Interviewer: What surface of the target does this antibody cover?

Designer: The target is the small ribosomal subunit protein eS17 from Halobacteria. The antibody's variable domains cover a patch of helices and adjoining loops, where hydrophobic side chains lie among charged ones and exposed backbone. Every structure and binding change here is computed by a model judging each variant's interface, not measured.

Interviewer: The target sequence is: MPVQPDYVKKVGGILLERYPEAFTDDFDRNKESVTVLTNVDSKSVRNRIAGYITRRGGEPPRTVEREPSSTAE

The starting heavy and light chains, each numbered sequentially, are: VH: EVKLEESGGGLVQPGGSMKLSCVASGITLSSHIMSWVRQSPEKGLEWVAEIRRKSRSYATHYAASVKGRFTISRDDSKSSVYLQMNNLRPEDTGIYYCTTVDDLYNALDYWGQGTSLTVSS VL: DIVLTQSPASLAVSLGQRATISCRASESLDFGRLKGLNWFQQRPGQPPKLLIYAASNLASGVPARFSGSGSGTDFSLNIHPMEEDDTAMYFCQQGHDYPWTFGGGTKLEIK

Modelled complex:
């Protein structure tokens, strides 16, 4: 199945939102986390997801600034 | 050797306030997600609150039973985590543990010895 | 909230025999290949200690006589052979979704 750029960004975004602490700016560590947190069998696809996450510095999508509570909602 | 040492527990009347402290040694606190967990005979183990690292803007999460009454905070320069508890209720009674939280597995991997809190008239 | 139901509540096992403790989750704890179920031991007068993370991985310093298995909603902790020092409370804990929750515990003792 050909891998779409939107698929890579969508999966990467879900991972960053659900497991934000599992990712850093280190590609090798992000590859390991992607392997654990997905059922994706293709190494090439996993590496593309990890690459996307690494280019974002391991940071989740920016959220709108909120009241003093910073808890995920 | 990792050590988490809680303090600040005691006896308090309903409606009162208490602040718990946790001092860490043998780890670099700033590298860790930290949490509080309480234990009572009636309710068993109950996760209370979590505070993330500076890289995640010290984001916090709370159990529904304490949200709005408890505030978790940290001071990485003092290797310390705090739990400010306001408007205490008898059901807040228990042993409070400071814990670390694993990045990937969300396992509560290191625990202190606990500090006892009793909320009673 | 994810509810974890442990069984049995209490178990007595002879030295050298096998102890099996079950944990059932109210929803799947799987996320990709990750199985979000961890196991803890709490000896009398002590805080909980991590035994098993992600269903089947031994924590550092934990003897090989402890093992874990399962996926989805059904998980087991196995102790074989049973030793005197294994007398304790055992808890499962899920790291799948907030709030983190624990099972009610299983008291394990020597028969």
């Amino acid at each position: 199945m050909p891998v779409q750029p939107d698929y890579v960004k969508k999966v990467g975004g879900i991972l960053l939102e659900r497991y934000p602490e599992a990712f850093t700016d280190d590609f090798d560590r992000n590859k390991e986390s992607v392997t654990v947190l997905t059922n994706v069998d293709s190494k090439s696809v996993r590496n593309r997801i990890a690459g996307y996450i690494t280019r974002r510095g391991g940071e989740p999508p920016r959220t709108v600034e909120r009241e003093p509570s910073s808890t995920a909602e | 050797e990792v050590k988490l040492e809680e303090s600040g527990g005691g006896l308090v009347q309903p409606g009162g306030s208490m602040k718990l402290s946790c001092v860490a040694s043998g780890i670099t606190l700033s590298s860790h997600i930290m949490s509080w967990v309480r234990q009572s005979p009636e309710k068993g183990l109950e996760w209370v609150a979590e505070i993330r690292r500076k890289s995640r803007s010290y984001a916090t999460h709370y159990a529904a039973s304490v949200k709005g009454r408890f505030t978790i905070s940290r001071d990485d320069s003092k290797s310390s985590v705090y739990l400010q508890m306001n408007n205490l209720r008898p059901e807040d009674t228990g042993i409070y543990y400071c814990t670390t939280v694993d990045d990937l597995y969300n396992a509560l991997d290191y625990w202190g010895q606990g500090t006892s809190l009793t909320v009673s008239s | 909230d994810i509810v974890l139901t442990q069984s049995p509540a209490s178990l007595a096992v002879s030295l050298g025999q096998r102890a099996t403790i079950s944990c059932r989750a109210s929803e799947s704890l799987d996320f990709g290949r990750l199985k979000g179920l961890n196991w803890f031991q709490q000896r009398p007068g002590q805080p909980p200690k991590l035994l098993i993370y992600a269903a089947s991985n031994l924590a550092s310093g934990v003897p090989a006589r402890f093992s874990g298995s399962g996926s989805g909603t059904d998980f087991s902790l196995n102790i074989h052979p049973m030793e005197e020092d294994d007398t304790a409370m055992y808890f499962c804990q899920q790291g799948h979704d907030y709030p983190w929750t624990f099972g009610g515990g299983t008291k394990l003792e020597i028969k």

What happens with light Arg33Asn?

Designer: Light Arg33, in CDR-L1, forms a salt bridge with target Asp41 and hydrogen bonds to the backbone of Thr35 and Thr38. It rests against Val36 and Asn39, pairs backbone to backbone with Val36, and sits near the like charge of Arg46. The replacement is predicted to be deleterious. The model cannot place the variant reliably, but asparagine is probably too short to reach those partners, and it has no charge for Asp41.

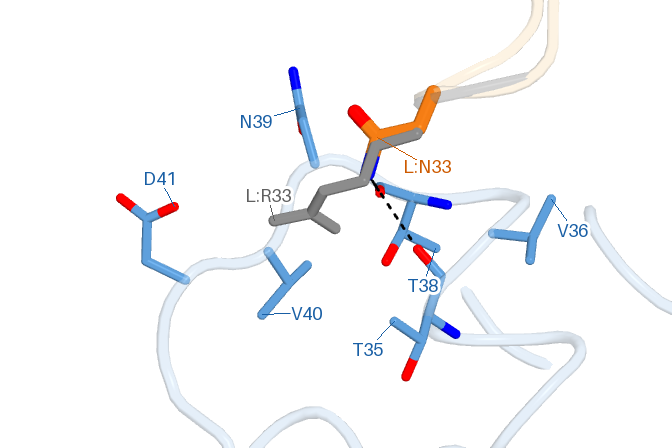
Light Arg33Asn beside target Thr35, Val36, Thr38 and Asp41, with the old side chain gray, the new one orange and target residues blue. Only one of the repeated predictions is pictured each time, with dashes for its possible hydrogen bonds; a bond that most other predictions lack is treated as absent in the text.

Interviewer: What about light His96Trp?

Designer: Light His96, in CDR-L3, hydrogen bonds to target Arg18 through both backbone and side chain. Tryptophan is predicted to be strongly deleterious. The binding arrangement becomes uncertain, so I can only infer that the larger ring crowds Arg18 and loses histidine's ability to accept a hydrogen bond.

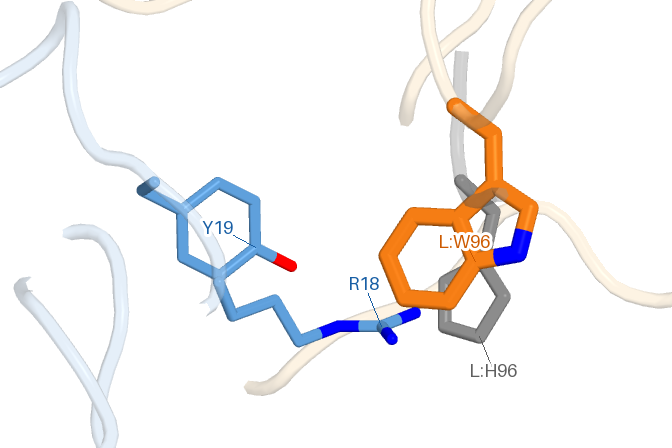
Light His96Trp with target Arg18 and Tyr19.

Interviewer: And light Phe31Glu?

Designer: Light Phe31, in CDR-L1, nestles among target Leu15, Arg18, Tyr19 and Leu37. The prediction for glutamate is deleterious, with no dependable structure of the complex. Although Arg18 offers an opposite charge, the site is mostly hydrophobic and probably suits a carboxylate poorly.

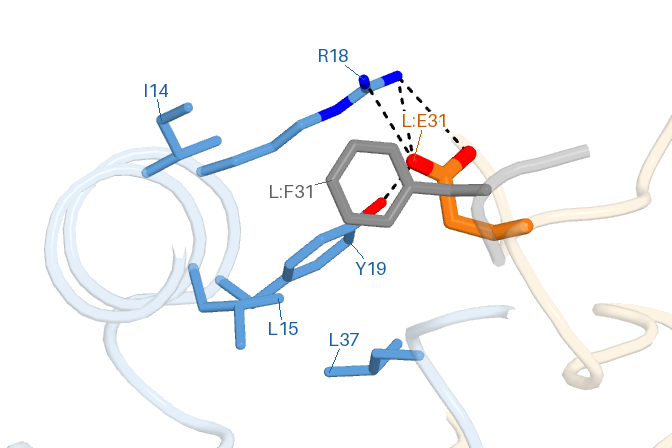
Light Phe31Glu with target Leu15, Arg18, Tyr19 and Leu37.

Interviewer: How does light Gly95Asn fare?

Designer: Light Gly95, in CDR-L3, only grazes target Tyr19. Asparagine is predicted to be deleterious and leaves the docking unsettled. So faint a contact doesn't explain that; perhaps the loop needs glycine's small size or flexibility.

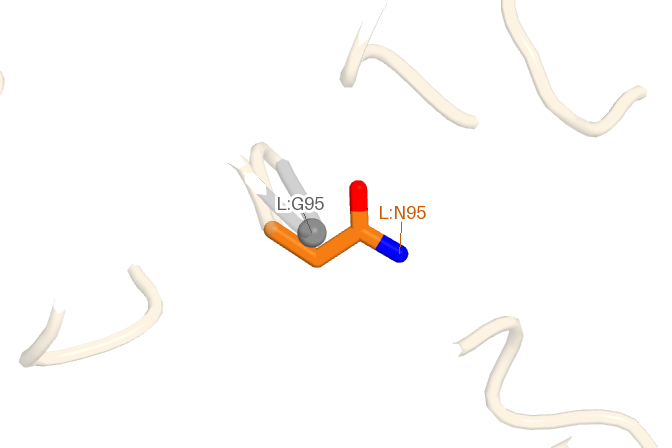
Light Gly95Asn, with no target residue near enough to draw.

Interviewer: What does heavy Ala59Tyr do?

Designer: Heavy Ala59, in CDR-H2, brushes Ser70 in the target's tail. This step is predicted to be neutral, so alanine stays. Tyrosine lies against target Arg66 and hydrogen bonds to it, but contacts with a tail that is probably mobile may add little.

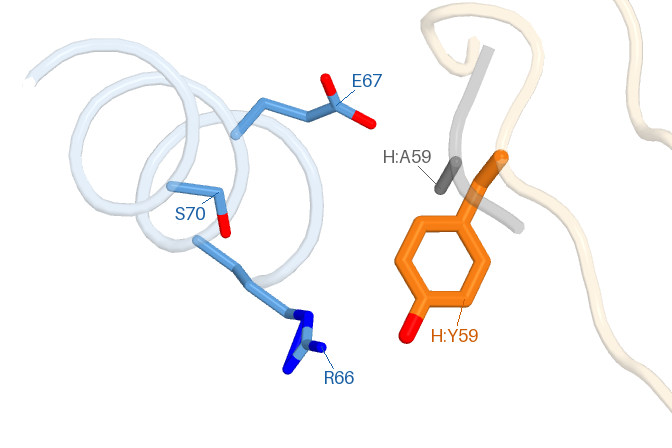
Heavy Ala59Tyr with target Arg66, Glu67 and Ser70.

Interviewer: Take heavy Leu104Arg.

Designer: Heavy Leu104, in CDR-H3, sits against target Val36 and Leu37. Arginine is predicted to be strongly deleterious. No trustworthy binding mode emerges, and the likely cause is a charged group forced onto a nonpolar surface that leucine covers well.

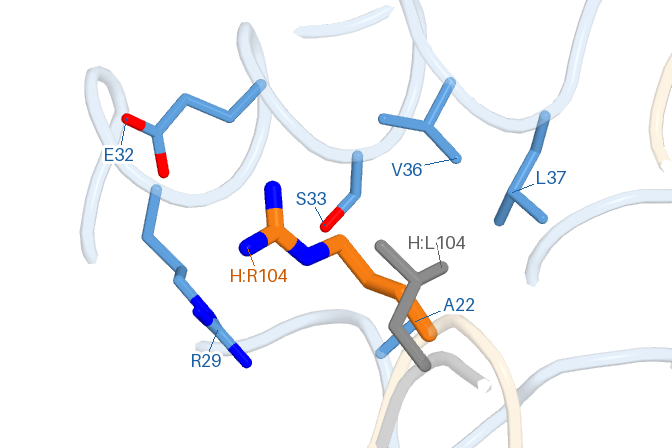
Heavy Leu104Arg with target Ala22, Ser33, Val36 and Leu37.

Interviewer: What about light Arg33Trp?

Designer: The starting design is still the best design so far, so this replaces the same arginine that bonds to target Asp41 and the backbone of Thr35 and Thr38. The predicted effect is strongly deleterious, and the new contacts can't be read with confidence. Neither small, polar asparagine nor bulky tryptophan substitutes, which suggests the site wants arginine's combination of reach, charge and hydrogen-bond donors.

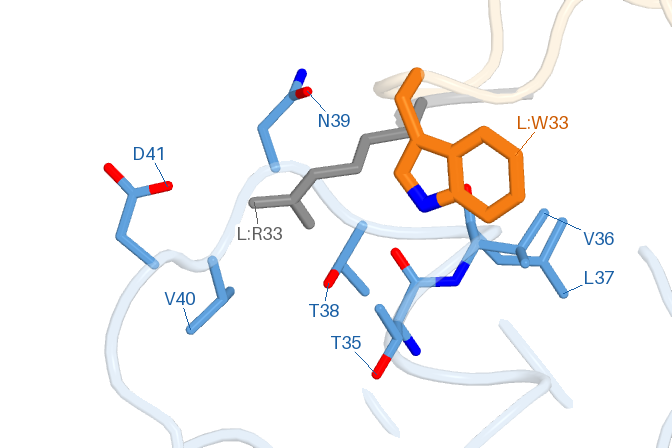
Light Arg33Trp laid onto the earlier design's pose, with target Thr35, Val36, Thr38 and Asp41.

Interviewer: And heavy Arg52Met?

Designer: Heavy Arg52, in CDR-H2, leans on target Glu21 without forming a salt bridge. Methionine is predicted to be neutral and isn't kept. It makes the same kind of contact with Glu21, so the positive charge seems dispensable here.

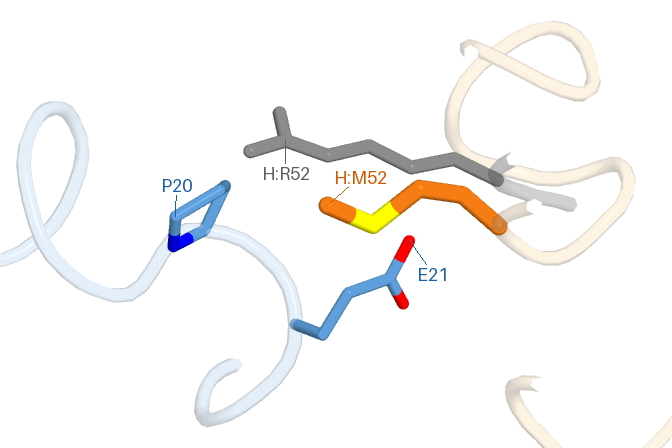
Heavy Arg52Met with target Pro20 and Glu21.

Interviewer: How about heavy Arg52Ile?

Designer: Again the old residue is the arginine lying against target Glu21. Isoleucine is predicted to be beneficial, and this becomes the best design so far. It still touches Glu21, while heavy Arg56 gains a salt bridge to that glutamate and heavy Asp103 loses its close like-charge approach to it. Since methionine is neutral, removing the charge can't be the whole reason. The compact, branched shape may let the neighbors settle better around Glu21.

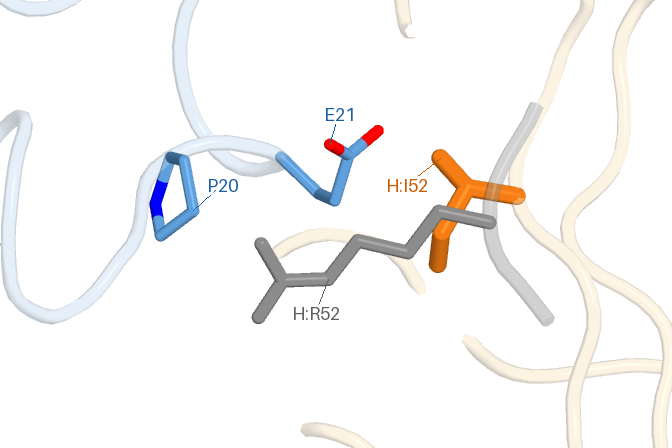
Heavy Arg52Ile with target Pro20 and Glu21.

Interviewer: On that background, what does light Phe31Trp do?

Designer: Light Phe31 fills the site lined by target Leu15, Arg18, Tyr19 and Leu37. A strongly deleterious effect is predicted for tryptophan. The model gives no reliable placement, but aromatic character alone seems insufficient, and the double ring may be too large.

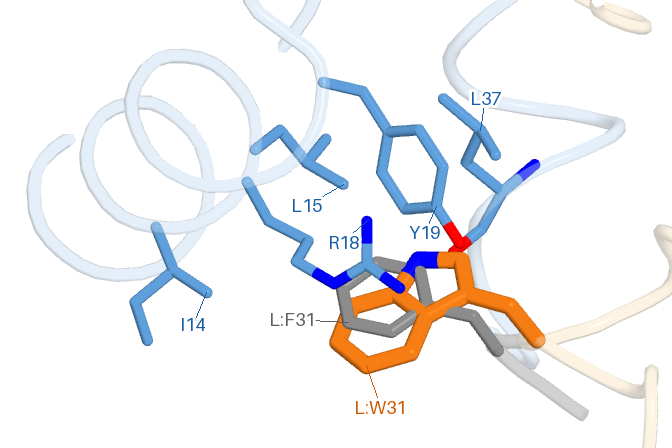
Light Phe31Trp with target Leu15, Arg18, Tyr19 and Leu37.

Interviewer: And light Phe31Met?

Designer: It replaces the same ring, between the target's two leucines, Arg18 and Tyr19. Methionine is predicted to be strongly deleterious, again with an uncertain complex. Taken with glutamate and tryptophan, that suggests the site wants phenylalanine's particular size and flat shape as well as its hydrophobicity.

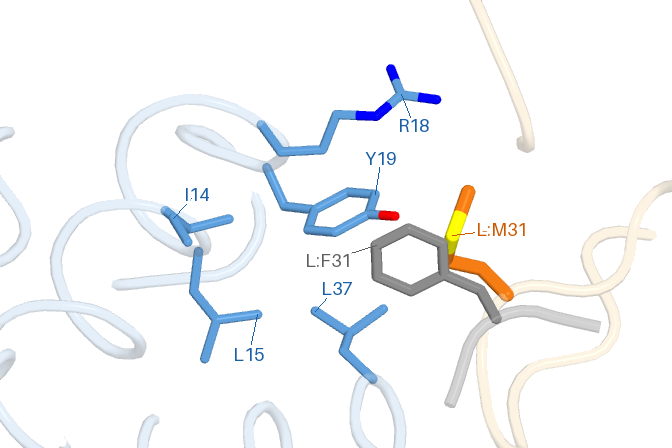
Light Phe31Met with target Leu15, Arg18, Tyr19 and Leu37.

Interviewer: What comes of heavy Ser55Arg?

Designer: Heavy Ser55, in CDR-H2, has no consistent contact with the target. The replacement is predicted to be beneficial and joins heavy Ile52 in the best design so far. Arginine hydrogen bonds to the backbone of target Phe23 and Gly57. Its length probably lets it reach carbonyl oxygens that serine cannot, with no steady contact given up.

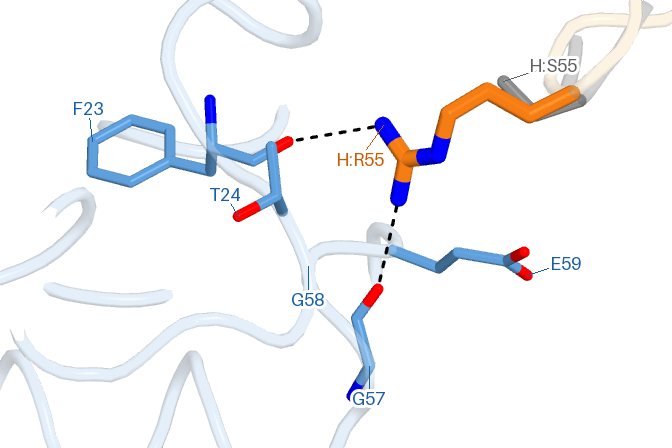
Heavy Ser55Arg with target Phe23, Gly57 and Gly58.

Interviewer: What about heavy Tyr105Arg?

Designer: Heavy Tyr105, in CDR-H3, makes only glancing contact with target Val36. Here the prediction is deleterious, so tyrosine stays. Arginine finds no lasting partner on the target, and light Arg33 loses a backbone-to-backbone hydrogen bond with target Thr38. The tyrosine may help indirectly by supporting the neighboring light-chain loop.

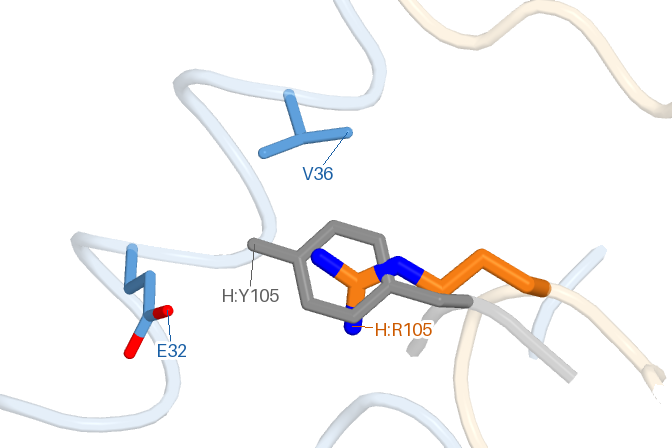
Heavy Tyr105Arg with target Glu32 and Val36.

Interviewer: And light Asp97Glu?

Designer: Light Asp97, in CDR-L3, is just within reach of target Arg18. Glutamate is predicted to be neutral and isn't carried forward. The contact remains marginal, so the extra length apparently doesn't turn nearby opposite charges into a salt bridge.

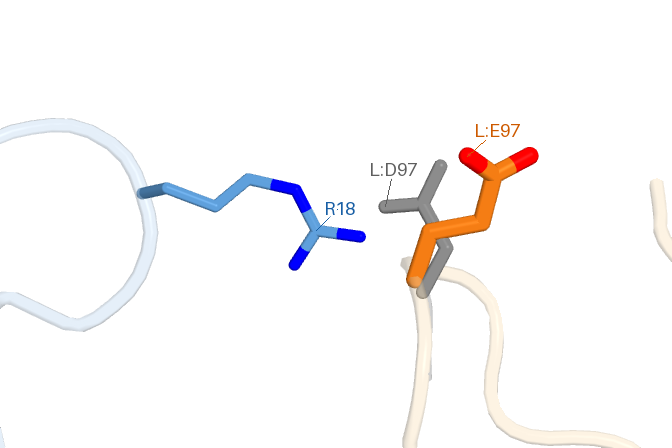
Light Asp97Glu with target Arg18.

Interviewer: How does heavy Arg56Gln fare?

Designer: Heavy Arg56, in CDR-H2, hydrogen bonds to the backbone of target Pro20 and Gly58, lies along Pro20 and Glu21, and forms a salt bridge with Glu21. Glutamine is predicted to be strongly deleterious. It only rests against Glu21, with the salt bridge and hydrogen bonds gone. A shorter, uncharged side chain probably cannot tie these separate stretches of the target together.

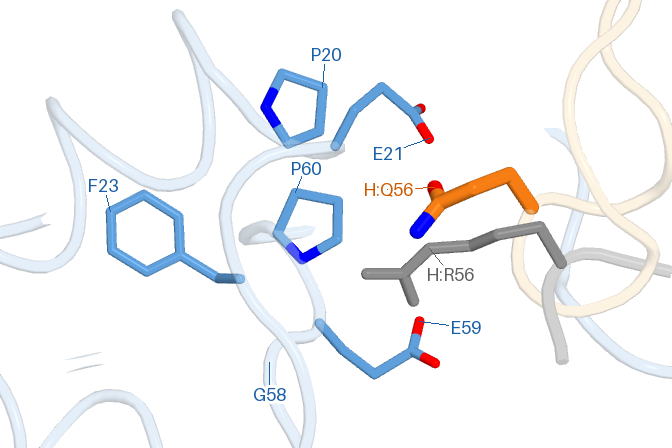
Heavy Arg56Gln with target Pro20, Glu21 and Gly58.

Interviewer: What does heavy Asn106Arg do?

Designer: Heavy Asn106, in CDR-H3, skims target Tyr19. Arginine is predicted to be strongly beneficial and is kept. It hydrogen bonds to the backbone of target Arg18 and lies against Tyr19. The long side chain probably suits this spot because it can both cover the tyrosine and reach a carbonyl.

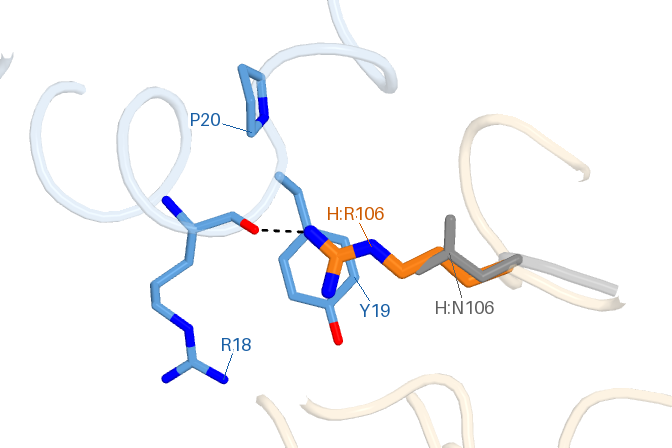
Heavy Asn106Arg with target Arg18, Tyr19 and Pro20.

Interviewer: Which design is best overall?

Designer: The one carrying heavy Arg52Ile/Ser55Arg/Asn106Arg, with the light chain unchanged. Its modelled interface is confident, and it is predicted to bind far better than the starting design.

Its sequences are: VH: EVKLEESGGGLVQPGGSMKLSCVASGITLSSHIMSWVRQSPEKGLEWVAEIIRKRRSYATHYAASVKGRFTISRDDSKSSVYLQMNNLRPEDTGIYYCTTVDDLYRALDYWGQGTSLTVSS VL: DIVLTQSPASLAVSLGQRATISCRASESLDFGRLKGLNWFQQRPGQPPKLLIYAASNLASGVPARFSGSGSGTDFSLNIHPMEEDDTAMYFCQQGHDYPWTFGGGTKLEIK

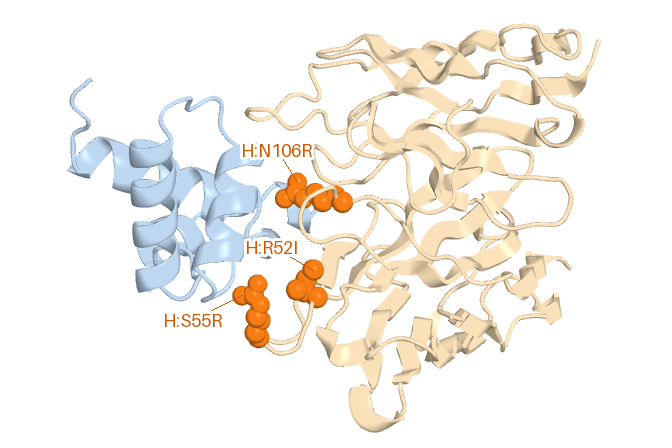
The whole final complex, with the target pale blue, the binder pale orange and side chains that differ from the start as orange spheres.

Interviewer: So what does this target want from a binder?

Designer: The predictions favor well-fitted hydrophobic side chains over target Leu15, Tyr19, Val36 and Leu37, particularly light Phe31 and heavy Leu104. Light Leu34 also covers part of that patch, though it is never varied.

Around it they favor arginines that reach the target's backbone: light Arg33 at Thr35, Thr38 and Val40, heavy Arg55 at Phe23, heavy Arg56 at Pro20 and Gly58, and heavy Arg106 at Arg18. Light Arg33 also pairs with target Asp41, and heavy Arg56 with Glu21 and Glu59. Beside Glu21, which also forms a salt bridge with heavy Arg53, they prefer compact isoleucine at heavy position 52.

They favor keeping light Gly95, light His96 and heavy Tyr105, and they disfavor charge in the hydrophobic patch, a different shape at light Phe31, and replacing light Arg33 or heavy Arg56. Contacts with the target's tail bring no predicted gain in the one step that adds them, and a new arginine helps only where it finds a partner.